# Mutating a minibinder against a CobW C-terminal domain-containing protein

The target was a CobW C-terminal domain-containing protein from an Alphaproteobacteria bacterium, possibly a single domain of it. The site consisted mostly of β-strands and adjoining loops, with a mix of hydrophobic and positively charged side chains.

Target sequence: MISVAPVEDAEAFQQQIAAIASEFGVLRAKGRVDVTGKALPYVVQAVGRRVDGYFARDRDAVSGRLVVIGMNGLDVAAIAARLGGELIDGHASS

Starting 85-residue minibinder: QSEDELANEMLKDAGKEMSKLFKENGLDPNKFPFDGENYKLFQKMEKKMFKKMKKKYSKEQIKHLIKEYILPDDEVKEFYEVLDQ

Predicted structure:
Amino acid sequence: MISVAPVEDAEAFQQQIAAIASEFGVLRAKGRVDVTGKALPYVVQAVGRRVDGYFARDRDAVSGRLVVIGMNGLDVAAIAARLGGELIDGHASS
Amino acid sequence: QSEDELANEMLKDAGKEMSKLFKENGLDPNKFPFDGENYKLFQKMEKKMFKKMKKKYSKEQIKHLIKEYILPDDEVKEFYEVLDQ
């Protein structure tokens, strides 16, 4: 899982997801991102290179996250770097 | 185990199983068109993958992953039905 900061343009973000899906062997991606000047987050959904997007109807789900599934060896860290975001590891390391 | 740590484990396991299924079917995801009948084949492979995940994860954990992290809302019910079989 990847944390994603608010974006200025929902369509530009959607195009960025499409480019990543083509480059990194992503099978599916789904996420919600906050958009500057918008009250509700933008939902993106990808399957292979197809990306759909729409504004959510509420804020019940967590925003600022992107979840990706890809072929074995998917470089999620590189995807996070490409988006200017961070890995959400959840692992407590000492 | 945190919810985020669990979700990351499940996502990795899902990717490994999907990779195995693509390989077993002689398919290359870089050349695979995700449309029409090919999309239905992809969904069938995903259903097999989620059924196999029941060996390690509860039905409720898999349904949460399906709804919140992976699938478009309009596909969720079909996949839930597969897990209830």

All structures and binding outcomes here came from computation, not experiment. Each variant was built on the best design so far, the incumbent, and compared with it.

## 1. Asp4Trp

Asp4Trp was predicted to weaken binding and was dropped. In binder helix 1, Asp4 had rested against target Met1 and Ile88 and formed a salt bridge with target Arg65. Tryptophan touched the same residues but could not pair with the charge, which probably explained the decline. Binder Ala7 also lost contact with target Met1.

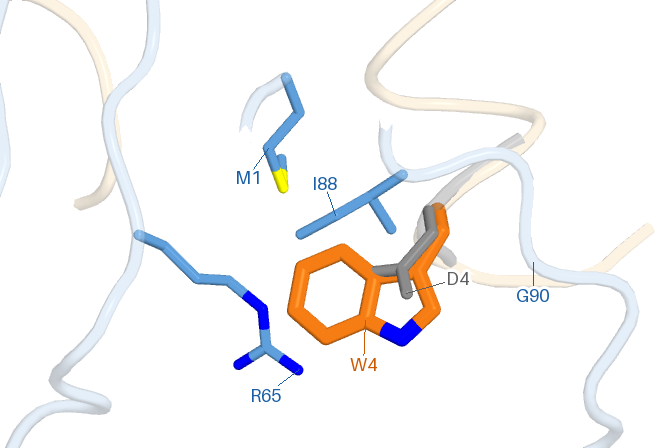
Asp4Trp, with the old side chain gray, the new one orange, and target Met1, Arg65, Ile88 and Gly90 blue. Dashes in these pictures mark polar contacts in a single prediction; the discussion ignores those that don't recur across predictions.

## 2. Pro29Asn + Tyr69Met

Predicted affinity was higher with Pro29Asn + Tyr69Met, which became the incumbent. Binder loop residue 29 still lay against target Met71, and residue 69 in helix 3 still met target Met1 and Val67, while binder Ser19 lost its packing with target Met71. These contacts did not explain the gain, and neither mutation could be credited alone.

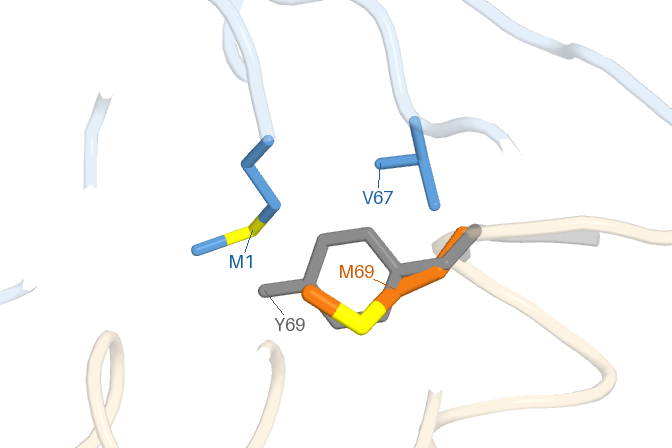
Tyr69Met beside target Met1 and Val67.

## 3. Lys67Val

Lys67Val was predicted to strengthen binding and was carried forward. The helix 3 lysine had made a backbone hydrogen bond to target Lys30, whereas valine had no persistent contact. The benefit may have been indirect: binder Ile70 gained packing with target Ala29 and Val68, and binder Tyr39 with target Arg28, although binder Met69 left target Met1. Removing a positive charge near a basic surface may also have helped.

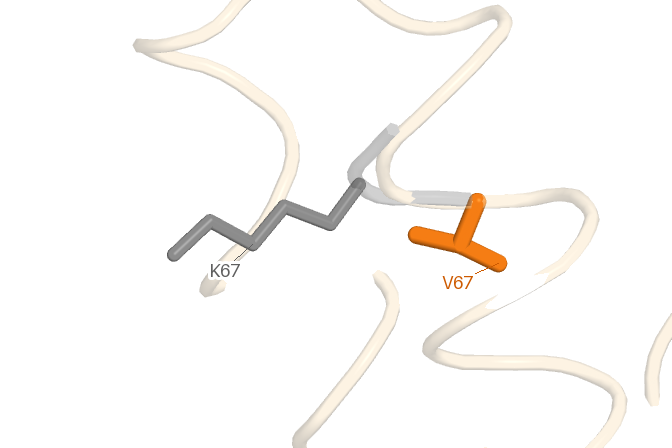
Lys67Val, with the old binder laid onto the new pose and no target residue close enough to draw.

## 4. Asn29Pro + Ile70Gly

Asn29Pro + Ile70Gly was predicted to be strongly deleterious and was discarded. The restored proline kept the contact with target Met71. Binder Ile70, in helix 3, had nestled among target Arg28, Ala29, Val67, Val68 and Ile69, while glycine offered only backbone hydrogen bonds to target Lys30 and Gln45. Binder Leu71 also lost its backbone bond to that lysine. Uncovering the hydrophobic patch was the likely cost, though the mutations were not separated.

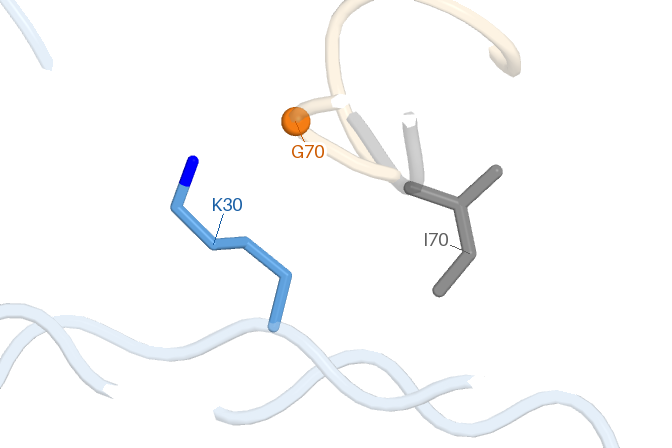
Ile70Gly near target Lys30, with the old binder laid onto the new pose.

## 5. Phe42Ile

With Phe42Ile, predicted affinity was much lower, so the incumbent stayed. From helix 2, the phenylalanine had covered target Leu27, Arg28 and Val47, which the shorter, branched isoleucine apparently could not reach. Binder Leu11 and Ala14 also lost target Ile69, and binder Met18 lost target Leu27. New contacts from binder Phe32 and Asp35 to target Arg49 did not compensate.

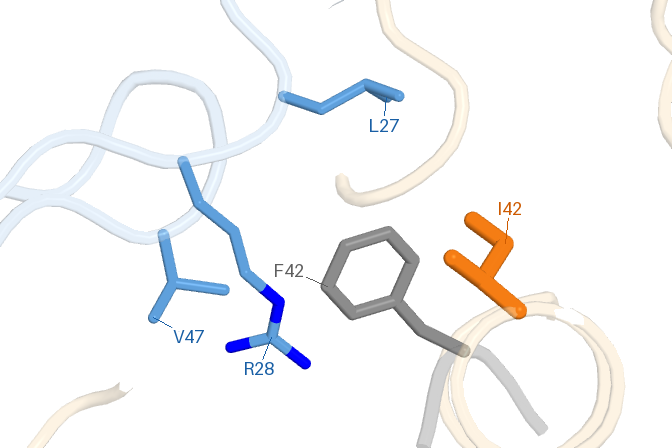
Phe42Ile with target Leu27, Arg28 and Val47.

## 6. Phe42Glu + Leu71Asp

Phe42Glu + Leu71Asp was predicted to weaken binding greatly and was rejected. Glutamate only grazed the surface that binder Phe42 had covered. In the loop after helix 3, Leu71 had leaned on target Arg28 and bonded through its backbone to target Lys30. Aspartate instead lay against that lysine and hydrogen-bonded to target Gln45 and Tyr54. The new polar contacts seemed a poor exchange for nonpolar packing.

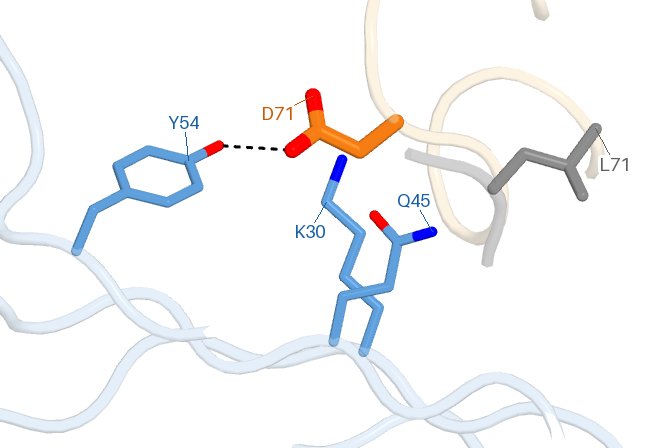
Leu71Asp with target Lys30, Gln45 and Tyr54, the old binder overlaid on the new pose.

## 7. Pro72Gln

Pro72Gln was predicted to be deleterious and was not kept. Both residues contacted target Gln45 from the loop before helix 4, but binder Tyr39 lost its packing with target Arg28. That small change offered little explanation. Proline restricts backbone motion, so it may have held this loop in a favorable shape.

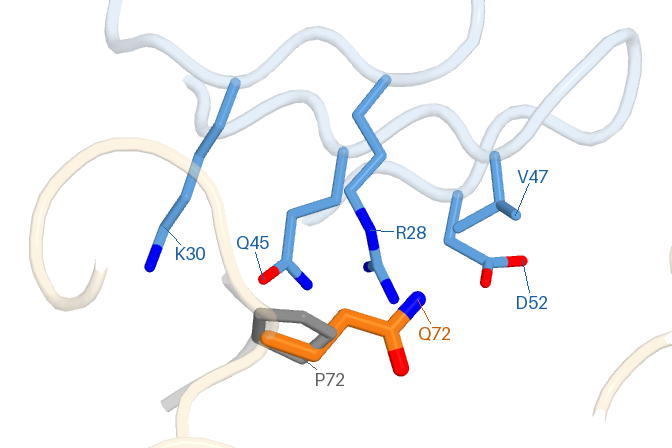
Pro72Gln with target Arg28, Lys30, Gln45, Val47 and Asp52.

## 8. Glu5Asp + Phe42Ile

Predicted affinity was far lower for Glu5Asp + Phe42Ile, and the pair was dropped. In helix 1, Glu5 had hydrogen-bonded to target His91, whereas aspartate sat near the like charge of target Asp89. Binder Ile42 again made no lasting contact. Phe42Ile alone had caused a large decline in variant 5, so any added cost from repulsion remained uncertain.

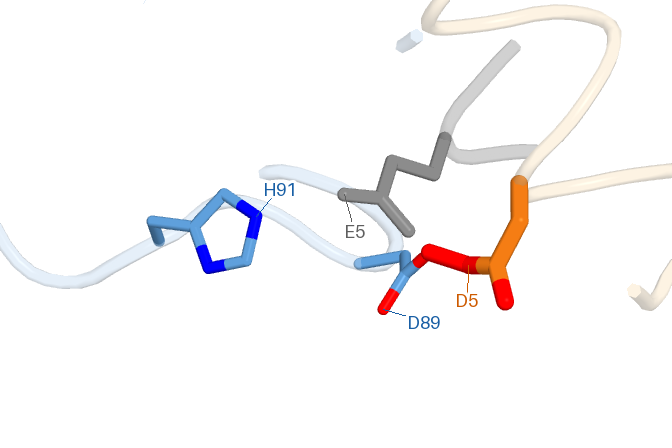
Glu5Asp beside target Asp89 and His91.

## 9. Asn30Lys

Asn30Lys was predicted to be neutral, leaving the incumbent in place. The asparagine, in the loop after helix 1, had no regular partner on the target. After the mutation, binder residues 29, 30 and 32 made backbone hydrogen bonds to target Arg49. Such bonds may merely have replaced bonds to water.

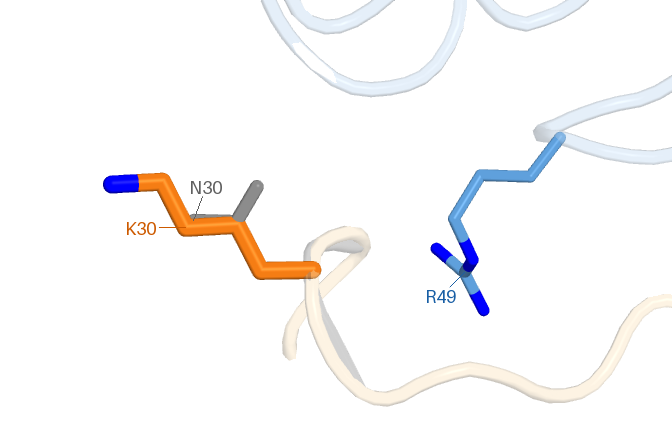
Asn30Lys next to target Arg49.

## 10. Asn30Ser + Phe34Tyr

Asn30Ser + Phe34Tyr left predicted affinity about the same and was not adopted. Serine, like lysine before it, made a backbone hydrogen bond to target Arg49. Further along the loop, tyrosine retained the contacts with target Val47 and Gly48, lost target Leu27 and added a backbone bond to target Arg50. Either aromatic ring appeared acceptable there.

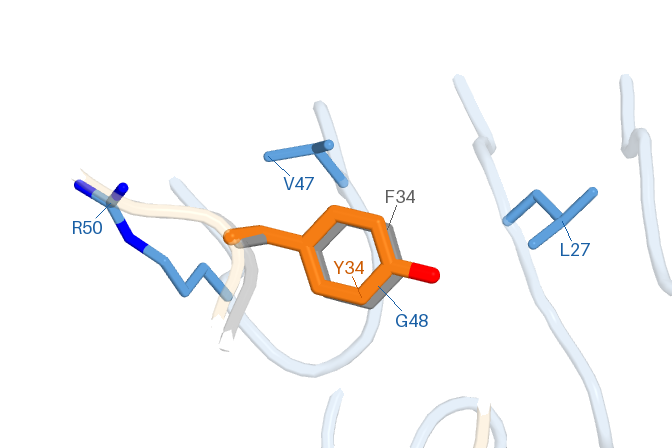
Phe34Tyr with target Leu27, Val47, Gly48 and Arg50.

## 11. Met18Phe + Glu68Lys

Met18Phe + Glu68Lys was predicted to weaken binding and was set aside. In helix 1, phenylalanine kept methionine's contact with target Leu27 and also reached target Ile69. In helix 3, Glu68 had only brushed target Lys30, while lysine made a backbone hydrogen bond to it. The added contacts did not explain the decline. Crowding by the ring or a positive charge near the target lysine could have contributed.

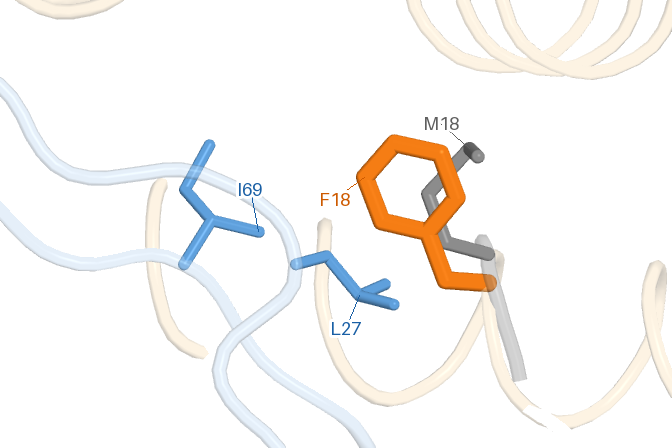
Met18Phe beside target Leu27 and Ile69.

## 12. Phe22Ile + Met69Gln

The predicted effect of Phe22Ile + Met69Gln was neutral, so the incumbent stood. In helix 1, isoleucine held on to target Leu27 but gave up target Met71. Glutamine touched target Val67 as methionine had. Together, a smaller residue at binder position 22 and a more polar one at 69 seemed tolerable.

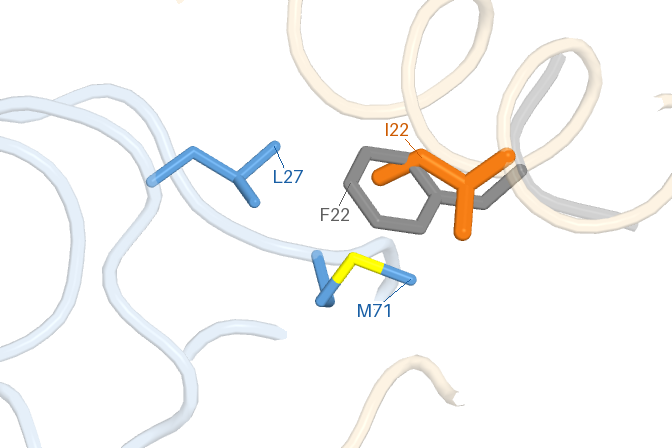
Phe22Ile with target Leu27 and Met71.

## 13. Glu5Tyr + Asp35Gln

Predicted affinity was essentially unchanged by Glu5Tyr + Asp35Gln, and neither was retained. Tyrosine traded the hydrogen bond to target His91 for packing against target Gly90 and His91, perhaps an even exchange. Binder loop residue 35 only skimmed target Arg50, with or without its charge.

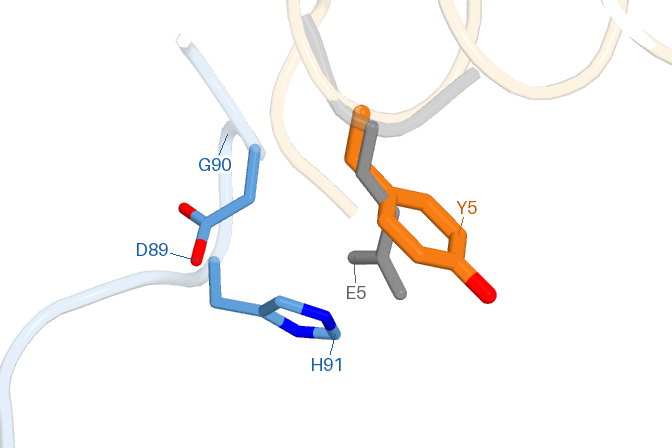
Glu5Tyr near target Asp89, Gly90 and His91.

## 14. Ile70Glu

Ile70Glu was predicted to weaken binding sharply and was rejected. Glutamate abandoned the hydrophobic patch that isoleucine had covered, contacting target Lys30 and forming a salt bridge with target Arg32. Binder Leu71 lost its backbone bond to target Lys30, and binder Pro72 lost target Gln45. This single mutation suggested that charge pairing could not replace nonpolar packing here, even with another new salt bridge from binder Glu68 to target Arg65.

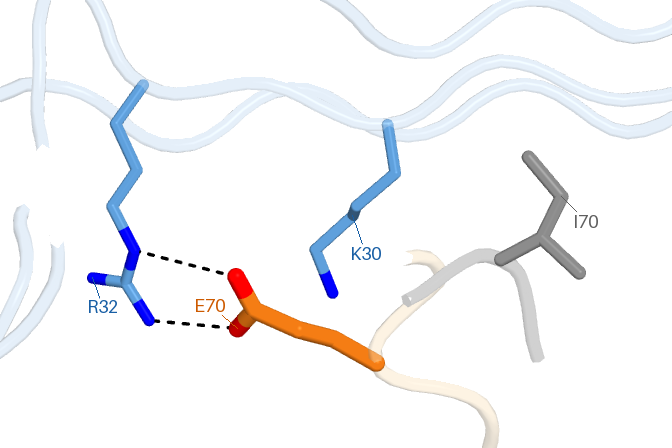
Ile70Glu with target Lys30 and Arg32, the old binder overlaid on the new pose.

## 15. Asp35Glu + Leu71Tyr

Asp35Glu + Leu71Tyr was predicted to be neutral and was not carried forward. The longer glutamate settled against target Arg50. Tyrosine preserved leucine's packing with target Arg28 and its backbone bond to target Lys30, which may have been why it was tolerated, although binder Tyr39 lost its own packing with that arginine.

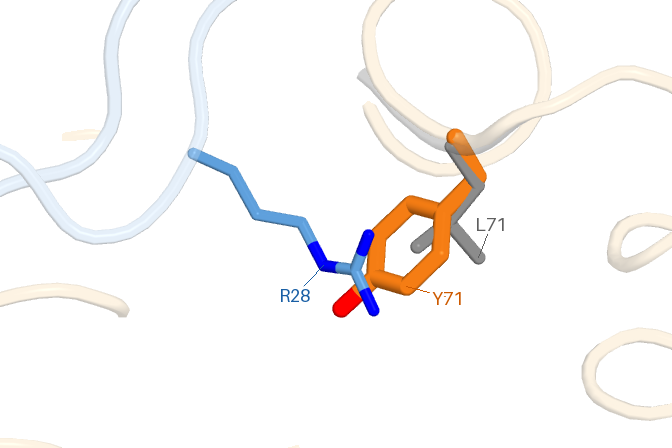
Leu71Tyr beside target Arg28.

## 16. Ile70Tyr + Glu75Asp

For Ile70Tyr + Glu75Asp, predicted affinity was lower, and the incumbent was kept. Tyrosine still touched target Arg28 and Ile69 but lost target Ala29, Val67 and Val68. In helix 4, aspartate maintained the salt bridge to target Arg28. A poor fit of the flat ring seemed the likelier cause, though the shorter acid could not be excluded.

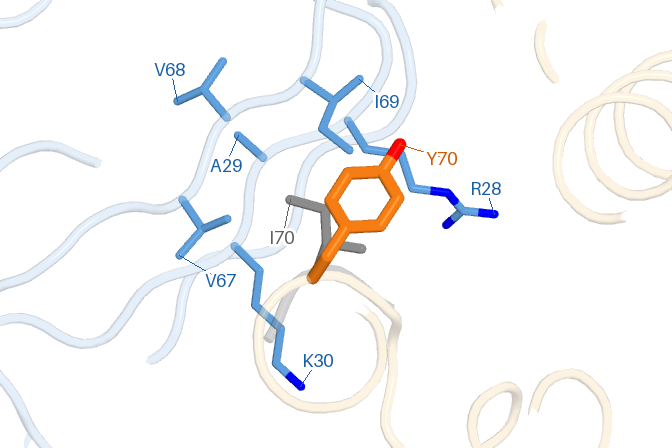
Ile70Tyr among target Arg28, Ala29, Lys30, Val67, Val68 and Ile69.

## 17. Asn29Gln

Asn29Gln made no appreciable difference to predicted affinity, so asparagine stayed. Glutamine kept the contact with target Met71, reached target Gly25 and Leu27, and hydrogen-bonded to the backbone of target Val26. The cost of ordering a longer side chain may have offset those additions.

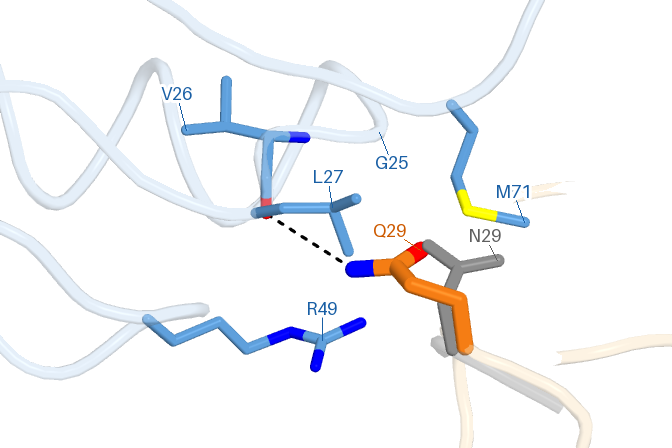
Asn29Gln with target Gly25, Val26, Leu27, Arg49 and Met71.

## 18. Leu71Trp + Glu75Ala

Leu71Trp + Glu75Ala was predicted to be deleterious and was dropped. Tryptophan retained leucine's contacts and added target Ile69, while alanine removed the salt bridge to target Arg28. Binder Tyr39, Ile70 and Pro72 lost packing with target Arg28, Val68 and Gln45, respectively. The missing charge, the bulky ring or both could have been responsible.

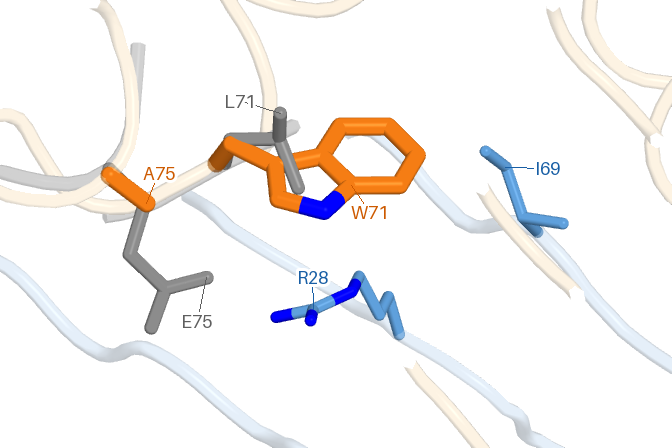
Leu71Trp + Glu75Ala with target Arg28 and Ile69.

## The final design and what this target wants

The best design was variant 3, carrying Pro29Asn + Lys67Val + Tyr69Met. Its predicted affinity was much higher than the starting design's, and its interface was modelled with confidence.

Final sequence: QSEDELANEMLKDAGKEMSKLFKENGLDNNKFPFDGENYKLFQKMEKKMFKKMKKKYSKEQIKHLIVEMILPDDEVKEFYEVLDQ

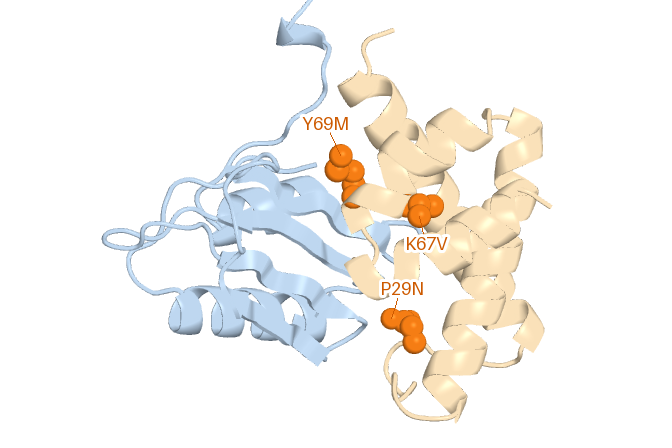
The final complex, with the target pale blue, the binder pale orange and side chains that differ from the start as orange spheres.

Above all, the predictions favored well-fitted hydrophobic side chains on the target's strands: phenylalanine at binder position 42, over target Leu27, Arg28 and Val47, and isoleucine at 70, against target Arg28, Ala29 and Val67 through Ile69. They also favored aspartate at binder position 4 facing target Arg65, proline at 72, and valine over lysine at 67.

Around those anchors, the best model paired binder Glu46 and Glu75 with target Arg28, and binder Asp73 with target Lys30, although none of these acids was mutated alone. Leucine or tyrosine suited binder position 71, and positions 5, 22, 29, 30, 34, 35 and 69 each accepted some substitution with little predicted change.

The predictions argued against replacing the ring at binder position 42 with isoleucine, putting an acid at 70, or trading the acid at 4 for a bulky ring. Paired mutations also cast doubt on glycine or tyrosine at 70. Extra hydrogen bonds from the loop after helix 1 brought no predicted gain, and new salt bridges did not make up for a lost hydrophobic anchor.